The target was the chaperone NapD from Gammaproteobacteria.

Target sequence: MNEYHVCGVLLMSRPEHVASVSAKIATMPGVELHANDGGRMVVTVEGAAYADCADTMNTLATLDGVASSSLVYHQIDNESQPEESQQ

Starting minibinder sequence: SLKFVLQAIRVILMLIKRFLKRVGGKKLLKKAKKLEKKVNKILKNFDDDSKKDRKKAIKFAKKFDKFSEELMKNYPEVKPPASAEEIYNLSN

Backbone model:
């Protein structure tokens, strides 16, 4: 069974860097921007291992203009591929 | 800002809904959908300077934290989501 990790992340960006931070997020696989309130951002990070999520979070934290990156949700999905309930 | 706290909770609820759909947690999924509808309504014209809106946000945050406790009880493989207070402190 492969693990699958989903993380919710708060990212605090200086206002003048919001556009560049957003653009970088758009290029990162498994990363989605879901909210942006004047540089207060909520981001989801997904990956096959937590280490991939942690590396991605570290990359986000090191972007120019980013003051912090904080984990606020973490889920481990240990299921292979359950048949989704249809109807 | 309380607006941002609500936005963060909305994203956390989105992730929780995905999880509950996958594991077939129908009762909790229904509760998560109700909370999502509520937070969307509160956010629609939210004013951080409005005492009325701030009270709505605080009341909602308590409901979310209680839901998080119920989620962990039923699905210990989900690590506790950040509480509304923790999110507020992280965002200043």

All structures and effects on binding described here were computed, and none was measured.

## Variant 1: R22->H

R22, in the binder's first helix, formed a salt bridge with target D77. Replacing it with histidine was predicted to be tolerated, with no gain, so the starting design remained the running best. H22 touched target E79 instead, which suggested that the salt bridge was dispensable.

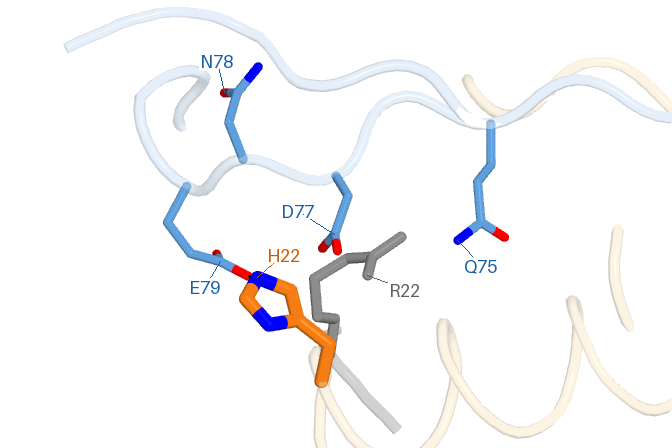
R22->H near target Q75, D77, N78 and E79, with the old side chain gray, the new one orange and target residues blue. Each close-up shows one of several predicted models, with close polar atoms joined by dashes; the description keeps to bonds found in a majority of the models.

## Variant 2: A8->F

A8, also in the first helix, only grazed target L10 and V42. Phenylalanine here was predicted to be damaging. The ring reached target V9, L10, V42 and V72, but binder F4 lost target M12 and M41, and binder I12 lost target V72. The added bulk probably displaced its neighbors.

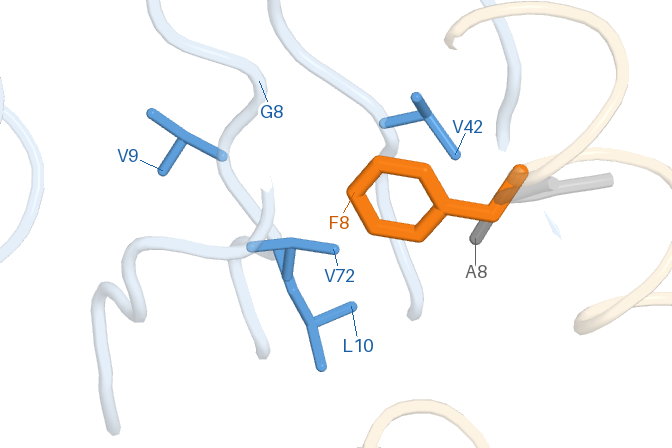
A8->F among target G8, V9, L10, V42 and V72.

## Variant 3: S1->W

The binder's N-terminal S1 lay in marginal contact with target D37 and R40. The change to tryptophan was predicted to be damaging. W1 merely brushed R40, so its large ring may have found nowhere to bury itself at this charged edge.

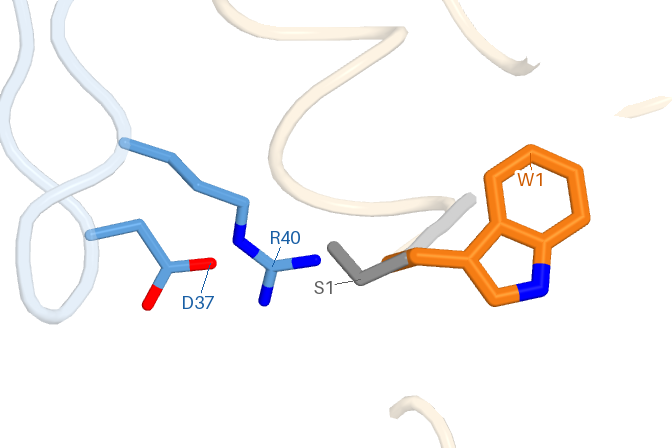
S1->W beside target D37 and R40.

## Variant 4: E85->K

E85, in the binder's fourth helix, had no lasting contact with the target. Reversing its charge was predicted to be tolerated and left the running best in place. The lysine also stayed clear of the target, which probably explained the indifference.

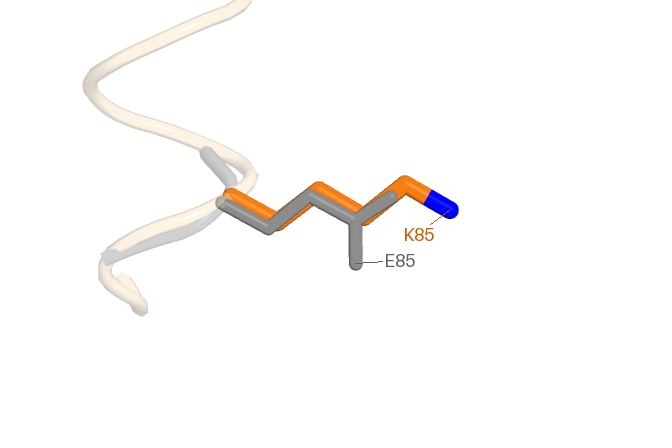
E85->K, with no target residue close enough to be drawn.

## Variant 5: P80->F

P80 sat in the binder's strand without steadily touching the target. Phenylalanine was predicted to be advantageous, and this variant became the running best. F80 rested against target Y73, binder E77 gained a backbone hydrogen bond with target I76, and binder P81 met target L71 and V72. Target V72 lost its contact with binder I12 and its backbone bond with binder A82. Aromatic packing and release from proline's rigid backbone may both have helped the strand settle.

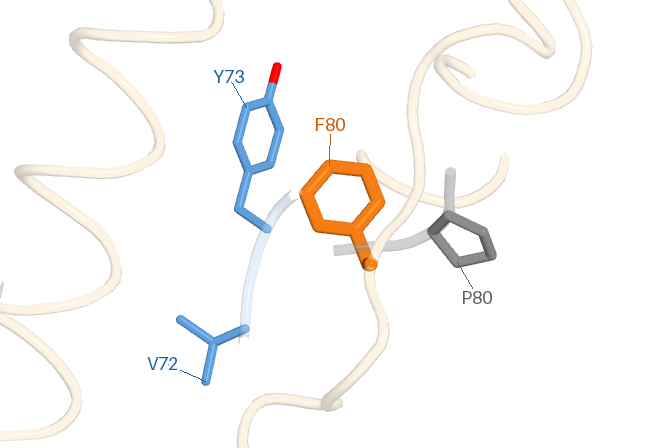
P80->F alongside target V72 and Y73.

## Variant 6: F4->Y

In the first helix, F4 nestled among target L10, M12, R40, M41 and V42. Tyrosine was predicted to be tolerated but no better, and was not kept. It preserved those contacts and added hydrogen bonds to the backbone of target L11 and M41, while binder L90 lost target L10 and S70. That loss, or the cost of burying a hydroxyl, may have offset the new bonds.

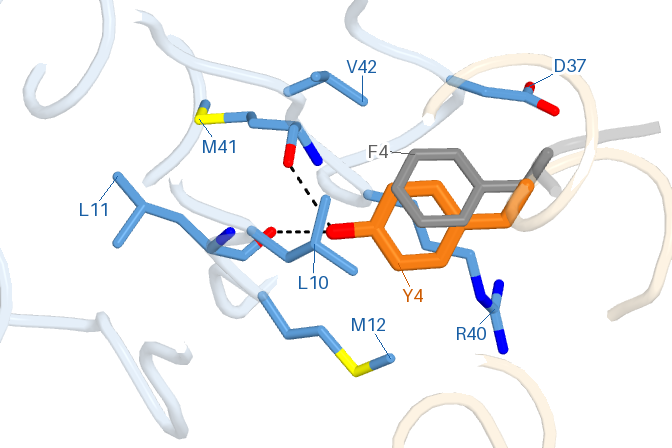
F4->Y among target L10, L11, M12, R40, M41 and V42.

## Variant 7: V11->L

Binder V11 lay against target H34 and V42, midway along the first helix. Lengthening it to leucine was predicted to be damaging. L11 additionally reached target T44, but binder F4 lost target M41 and V42, and binder L90 lost target L10. The longer side chain probably disturbed the seating of the helix.

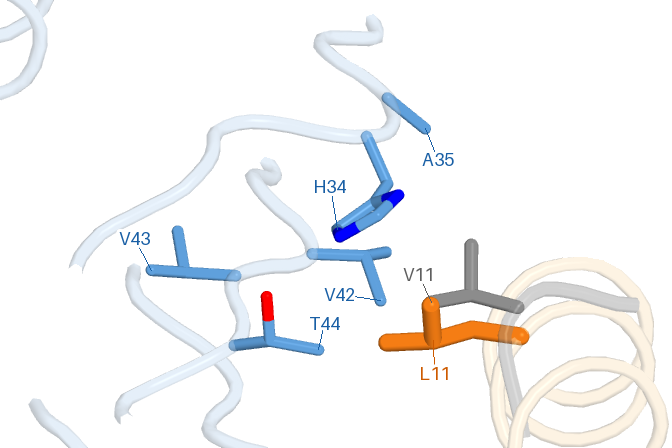
V11->L near target H34, V42 and T44.

## Variant 8: L15->S

L15, a helical turn further along the binder, spanned target V6, T44 and Y73. Serine was predicted to be severely damaging. Only the Y73 contact survived, and binder M14 and L90 lost target H34 and L10, respectively. A small polar side chain likely left a largely hydrophobic patch unfilled.

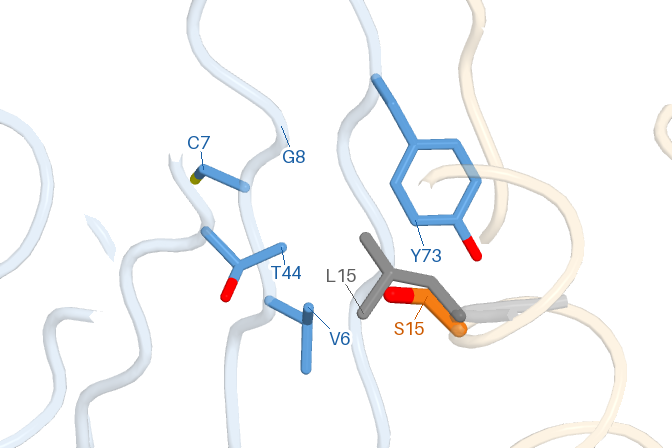
L15->S facing target V6, T44 and Y73.

## Variant 9: A8->N

Binder A8 was still just within reach of target L10 and V42. The change to asparagine was predicted to be damaging. N8 pressed against V42, and binder L90 lost target S70. An amide may have been a poor match for the nonpolar surface in this arrangement.

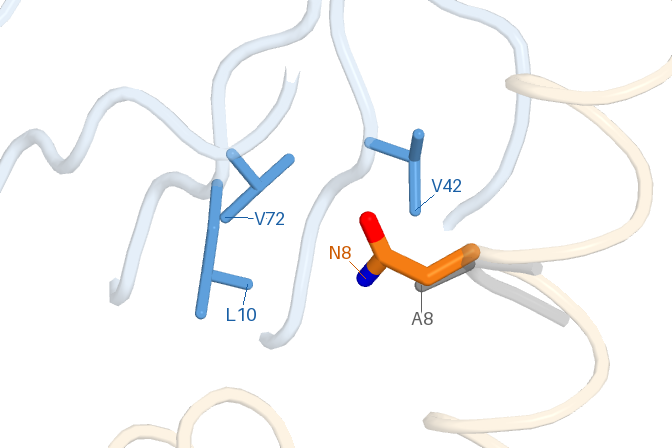
A8->N near target L10, V42 and V72.

## Variant 10: P81->Y

P81, in the loop after the binder's strand, touched target L71, V72 and Y73. Tyrosine was predicted to be advantageous and joined F80 in the running best. Y81 kept those contacts, added target H74 and formed a backbone hydrogen bond with V72. Unlike proline, tyrosine has a backbone NH, which plausibly helped extend the strand pairing. The gain came although binder R18 lost its salt bridge to target E46 and binder I87 lost target V72.

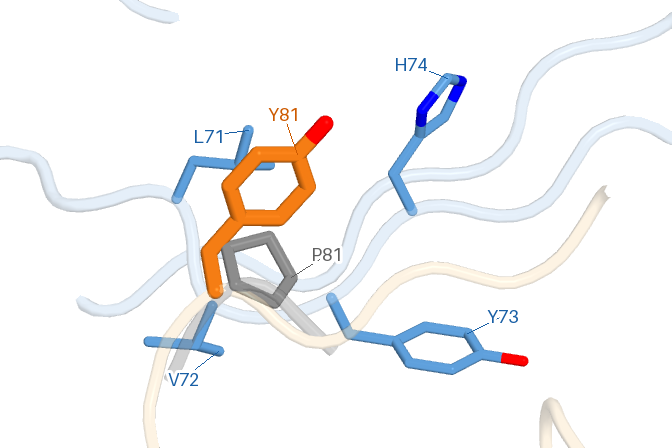
P81->Y alongside target L71, V72, Y73 and H74.

## Variant 11: L15->S

With Y81 now in the binder, L15 still contacted target V6, T44 and Y73. Serine was again predicted to be damaging, though by less than before. S15 only skimmed those residues and target Q75, while binder S1, L90 and S91 lost contacts elsewhere. The remodelled strand apparently could not make up for the missing leucine.

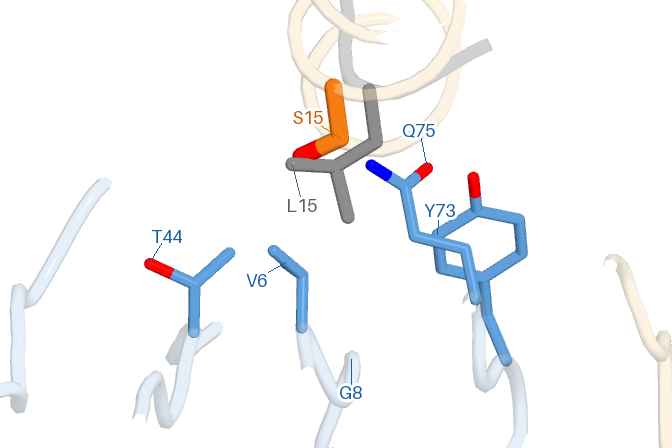
L15->S near target V6, T44, Y73 and Q75.

## Variant 12: E77->S

E77, in the loop before the binder's strand, shared a backbone hydrogen bond with target I76. Serine was predicted to be tolerated, without improving on the running best. It retained that bond and added both packing and another hydrogen bond to I76. The main chain, common to both residues, probably supplied what mattered here.

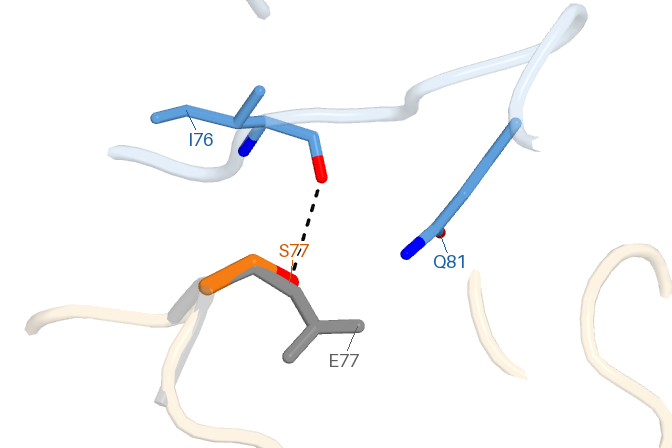
E77->S near target I76 and Q81.

## Variant 13: A8->N

In the running best carrying Y81, binder A8 remained in faint contact with target L10 and V42. This time asparagine was predicted to be tolerated, though it was not carried forward. N8 leaned on target L10 and binder I87 gained target V72, while binder L90 and S91 lost their contacts. The amide's cost seemed to depend on the surrounding design, in a way the contacts did not clearly explain.

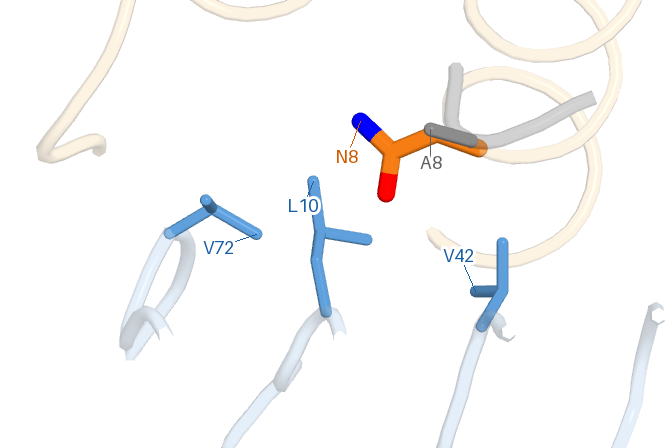
A8->N beside target L10, V42 and V72.

## Variant 14: G24->N

G24, in the loop following the binder's first helix, made no consistent target contact. Asparagine was predicted to be neutral and was not retained. N24 likewise stayed off the target. Binder R18 regained its salt bridge with target E46 and binder E77 packed against target I76, apparently to little effect.

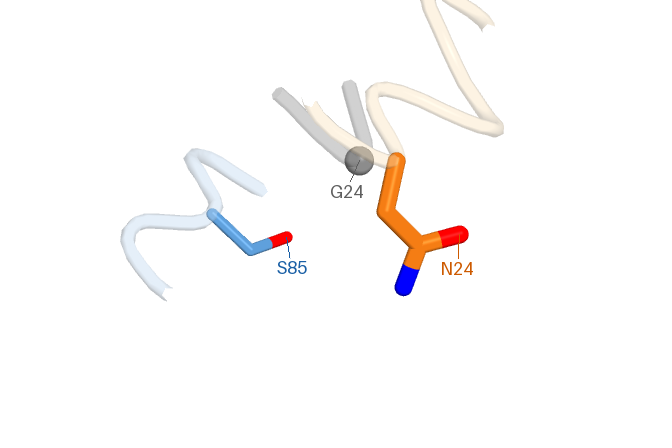
G24->N with target S85.

## Variant 15: I87->D

From the binder's fourth helix, I87 touched target L10. Aspartate was predicted to be damaging. D87 still reached L10, but binder L90 no longer did, binder A82 lost target V72, and binder S1 lost its hydrogen bond to target D37. Placing a charge against a hydrophobic surface probably carried a desolvation cost.

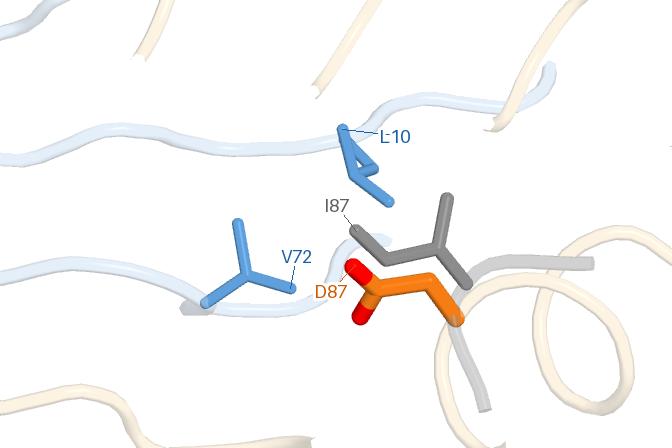
I87->D near target L10 and V72.

## Variant 16: V78->K

V78, in the binder's strand, rested on target Y73. The change to lysine was predicted to be damaging. K78 made only glancing contact with target I76, and the backbone hydrogen bonds from binder E77, K79 and Y81 to target I76, H74 and V72 disappeared, although some contacts formed elsewhere. Valine, which is nonpolar and favors strands, had likely held this pairing in position.

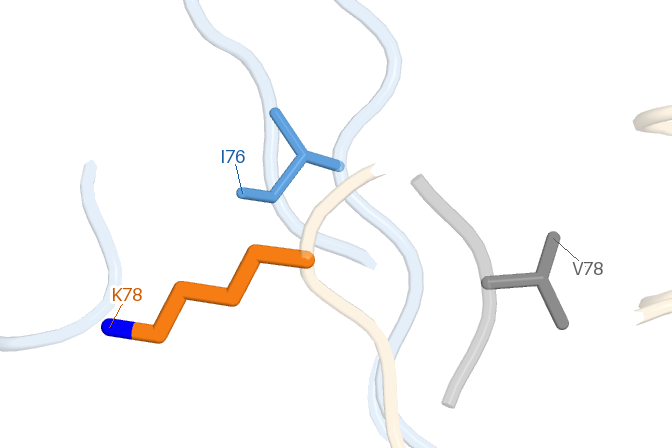
V78->K near target I76, with the old binder laid onto the new pose.

## Variant 17: G24->Q

Binder G24 still had no steady partner on the target. Glutamine was predicted to be tolerated, leaving the running best unchanged. Like asparagine, it made no lasting contact and came with the same gains at binder R18 and E77. This loop position probably lay too far out to matter much.

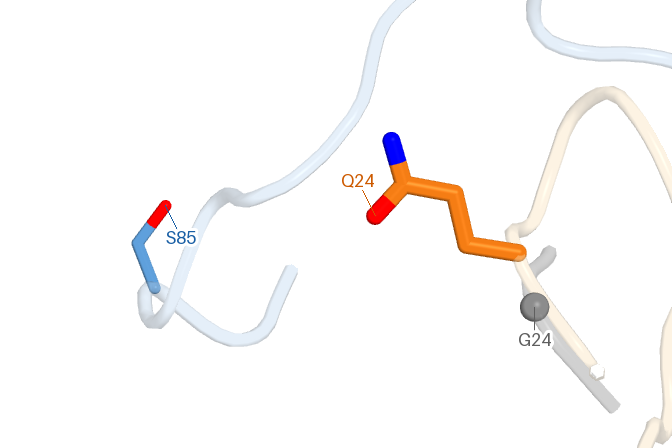
G24->Q with target S85.

## Variant 18: R22->H

Binder R22 now touched target D77 without forming a salt bridge. In this setting histidine was predicted to be advantageous, and the variant became the running best. H22 lay against target P82, binder L15 gained a backbone hydrogen bond to target Q75, and binder R18 recovered its salt bridge with target E46. The change had been neutral in the starting design, so its benefit may have depended on the altered strand region and on arginine having less to lose.

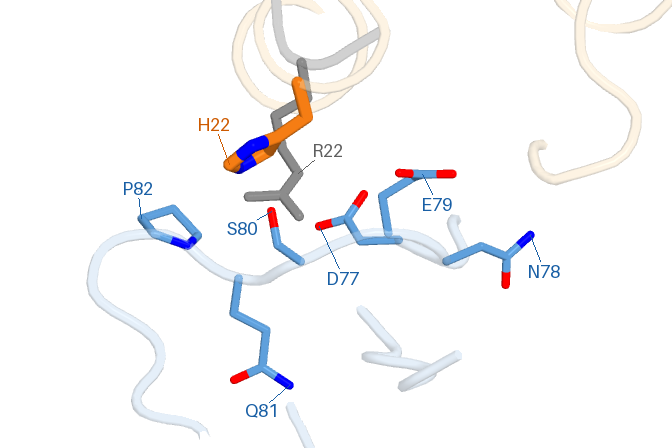
R22->H near target D77, N78, E79, S80, Q81 and P82.

## The resulting design

The best design overall was variant 18, which carried R22->H/P80->F/P81->Y. Together these changes were predicted to be strongly advantageous over the start, and the interface was modelled with confidence.

Final sequence: SLKFVLQAIRVILMLIKRFLKHVGGKKLLKKAKKLEKKVNKILKNFDDDSKKDRKKAIKFAKKFDKFSEELMKNYPEVKFYASAEEIYNLSN

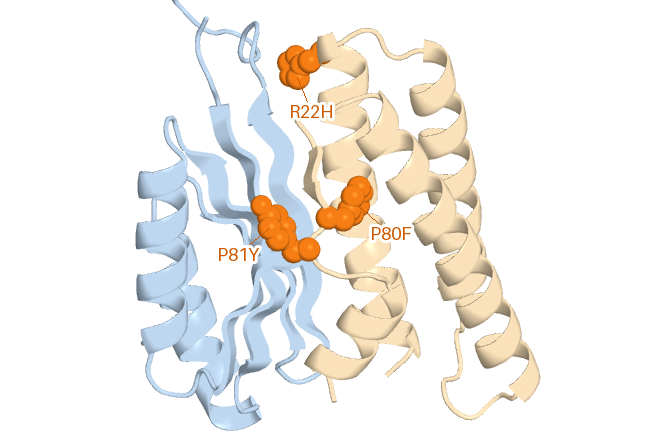
The whole final complex, with the target pale blue, the binder pale orange and the side chains that differ from the start as orange spheres.

The predictions favored a binder that covered NapD's sheet with a closely fitted hydrophobic helix. That meant an aromatic ring at binder position 4 against target L10, M12 and V42, a compact valine at 11 against target H34 and V42, and leucine at 15 across target V6, T44 and Y73. Neither replacement improved on a small alanine at 8. From the fourth helix, nonpolar I87 and L90 completed the cover over target L10.

They also favored backbone pairing with target V72, H74 and I76, supported by valine at binder position 78 and by aromatic residues in place of prolines at 80 and 81, all touching target Y73. With those rings present, histidine was preferred to arginine at 22. Binder positions 24, 77 and 85 accepted the polar replacements tried.

The changes to avoid, according to the predictions, were large rings at binder positions 1 and 8, a longer side chain at 11, a small polar one at 15, and the charged replacements at 78 and 87. Extra contacts at 4, 8 or 11 brought no predicted benefit when existing packing was lost along the way.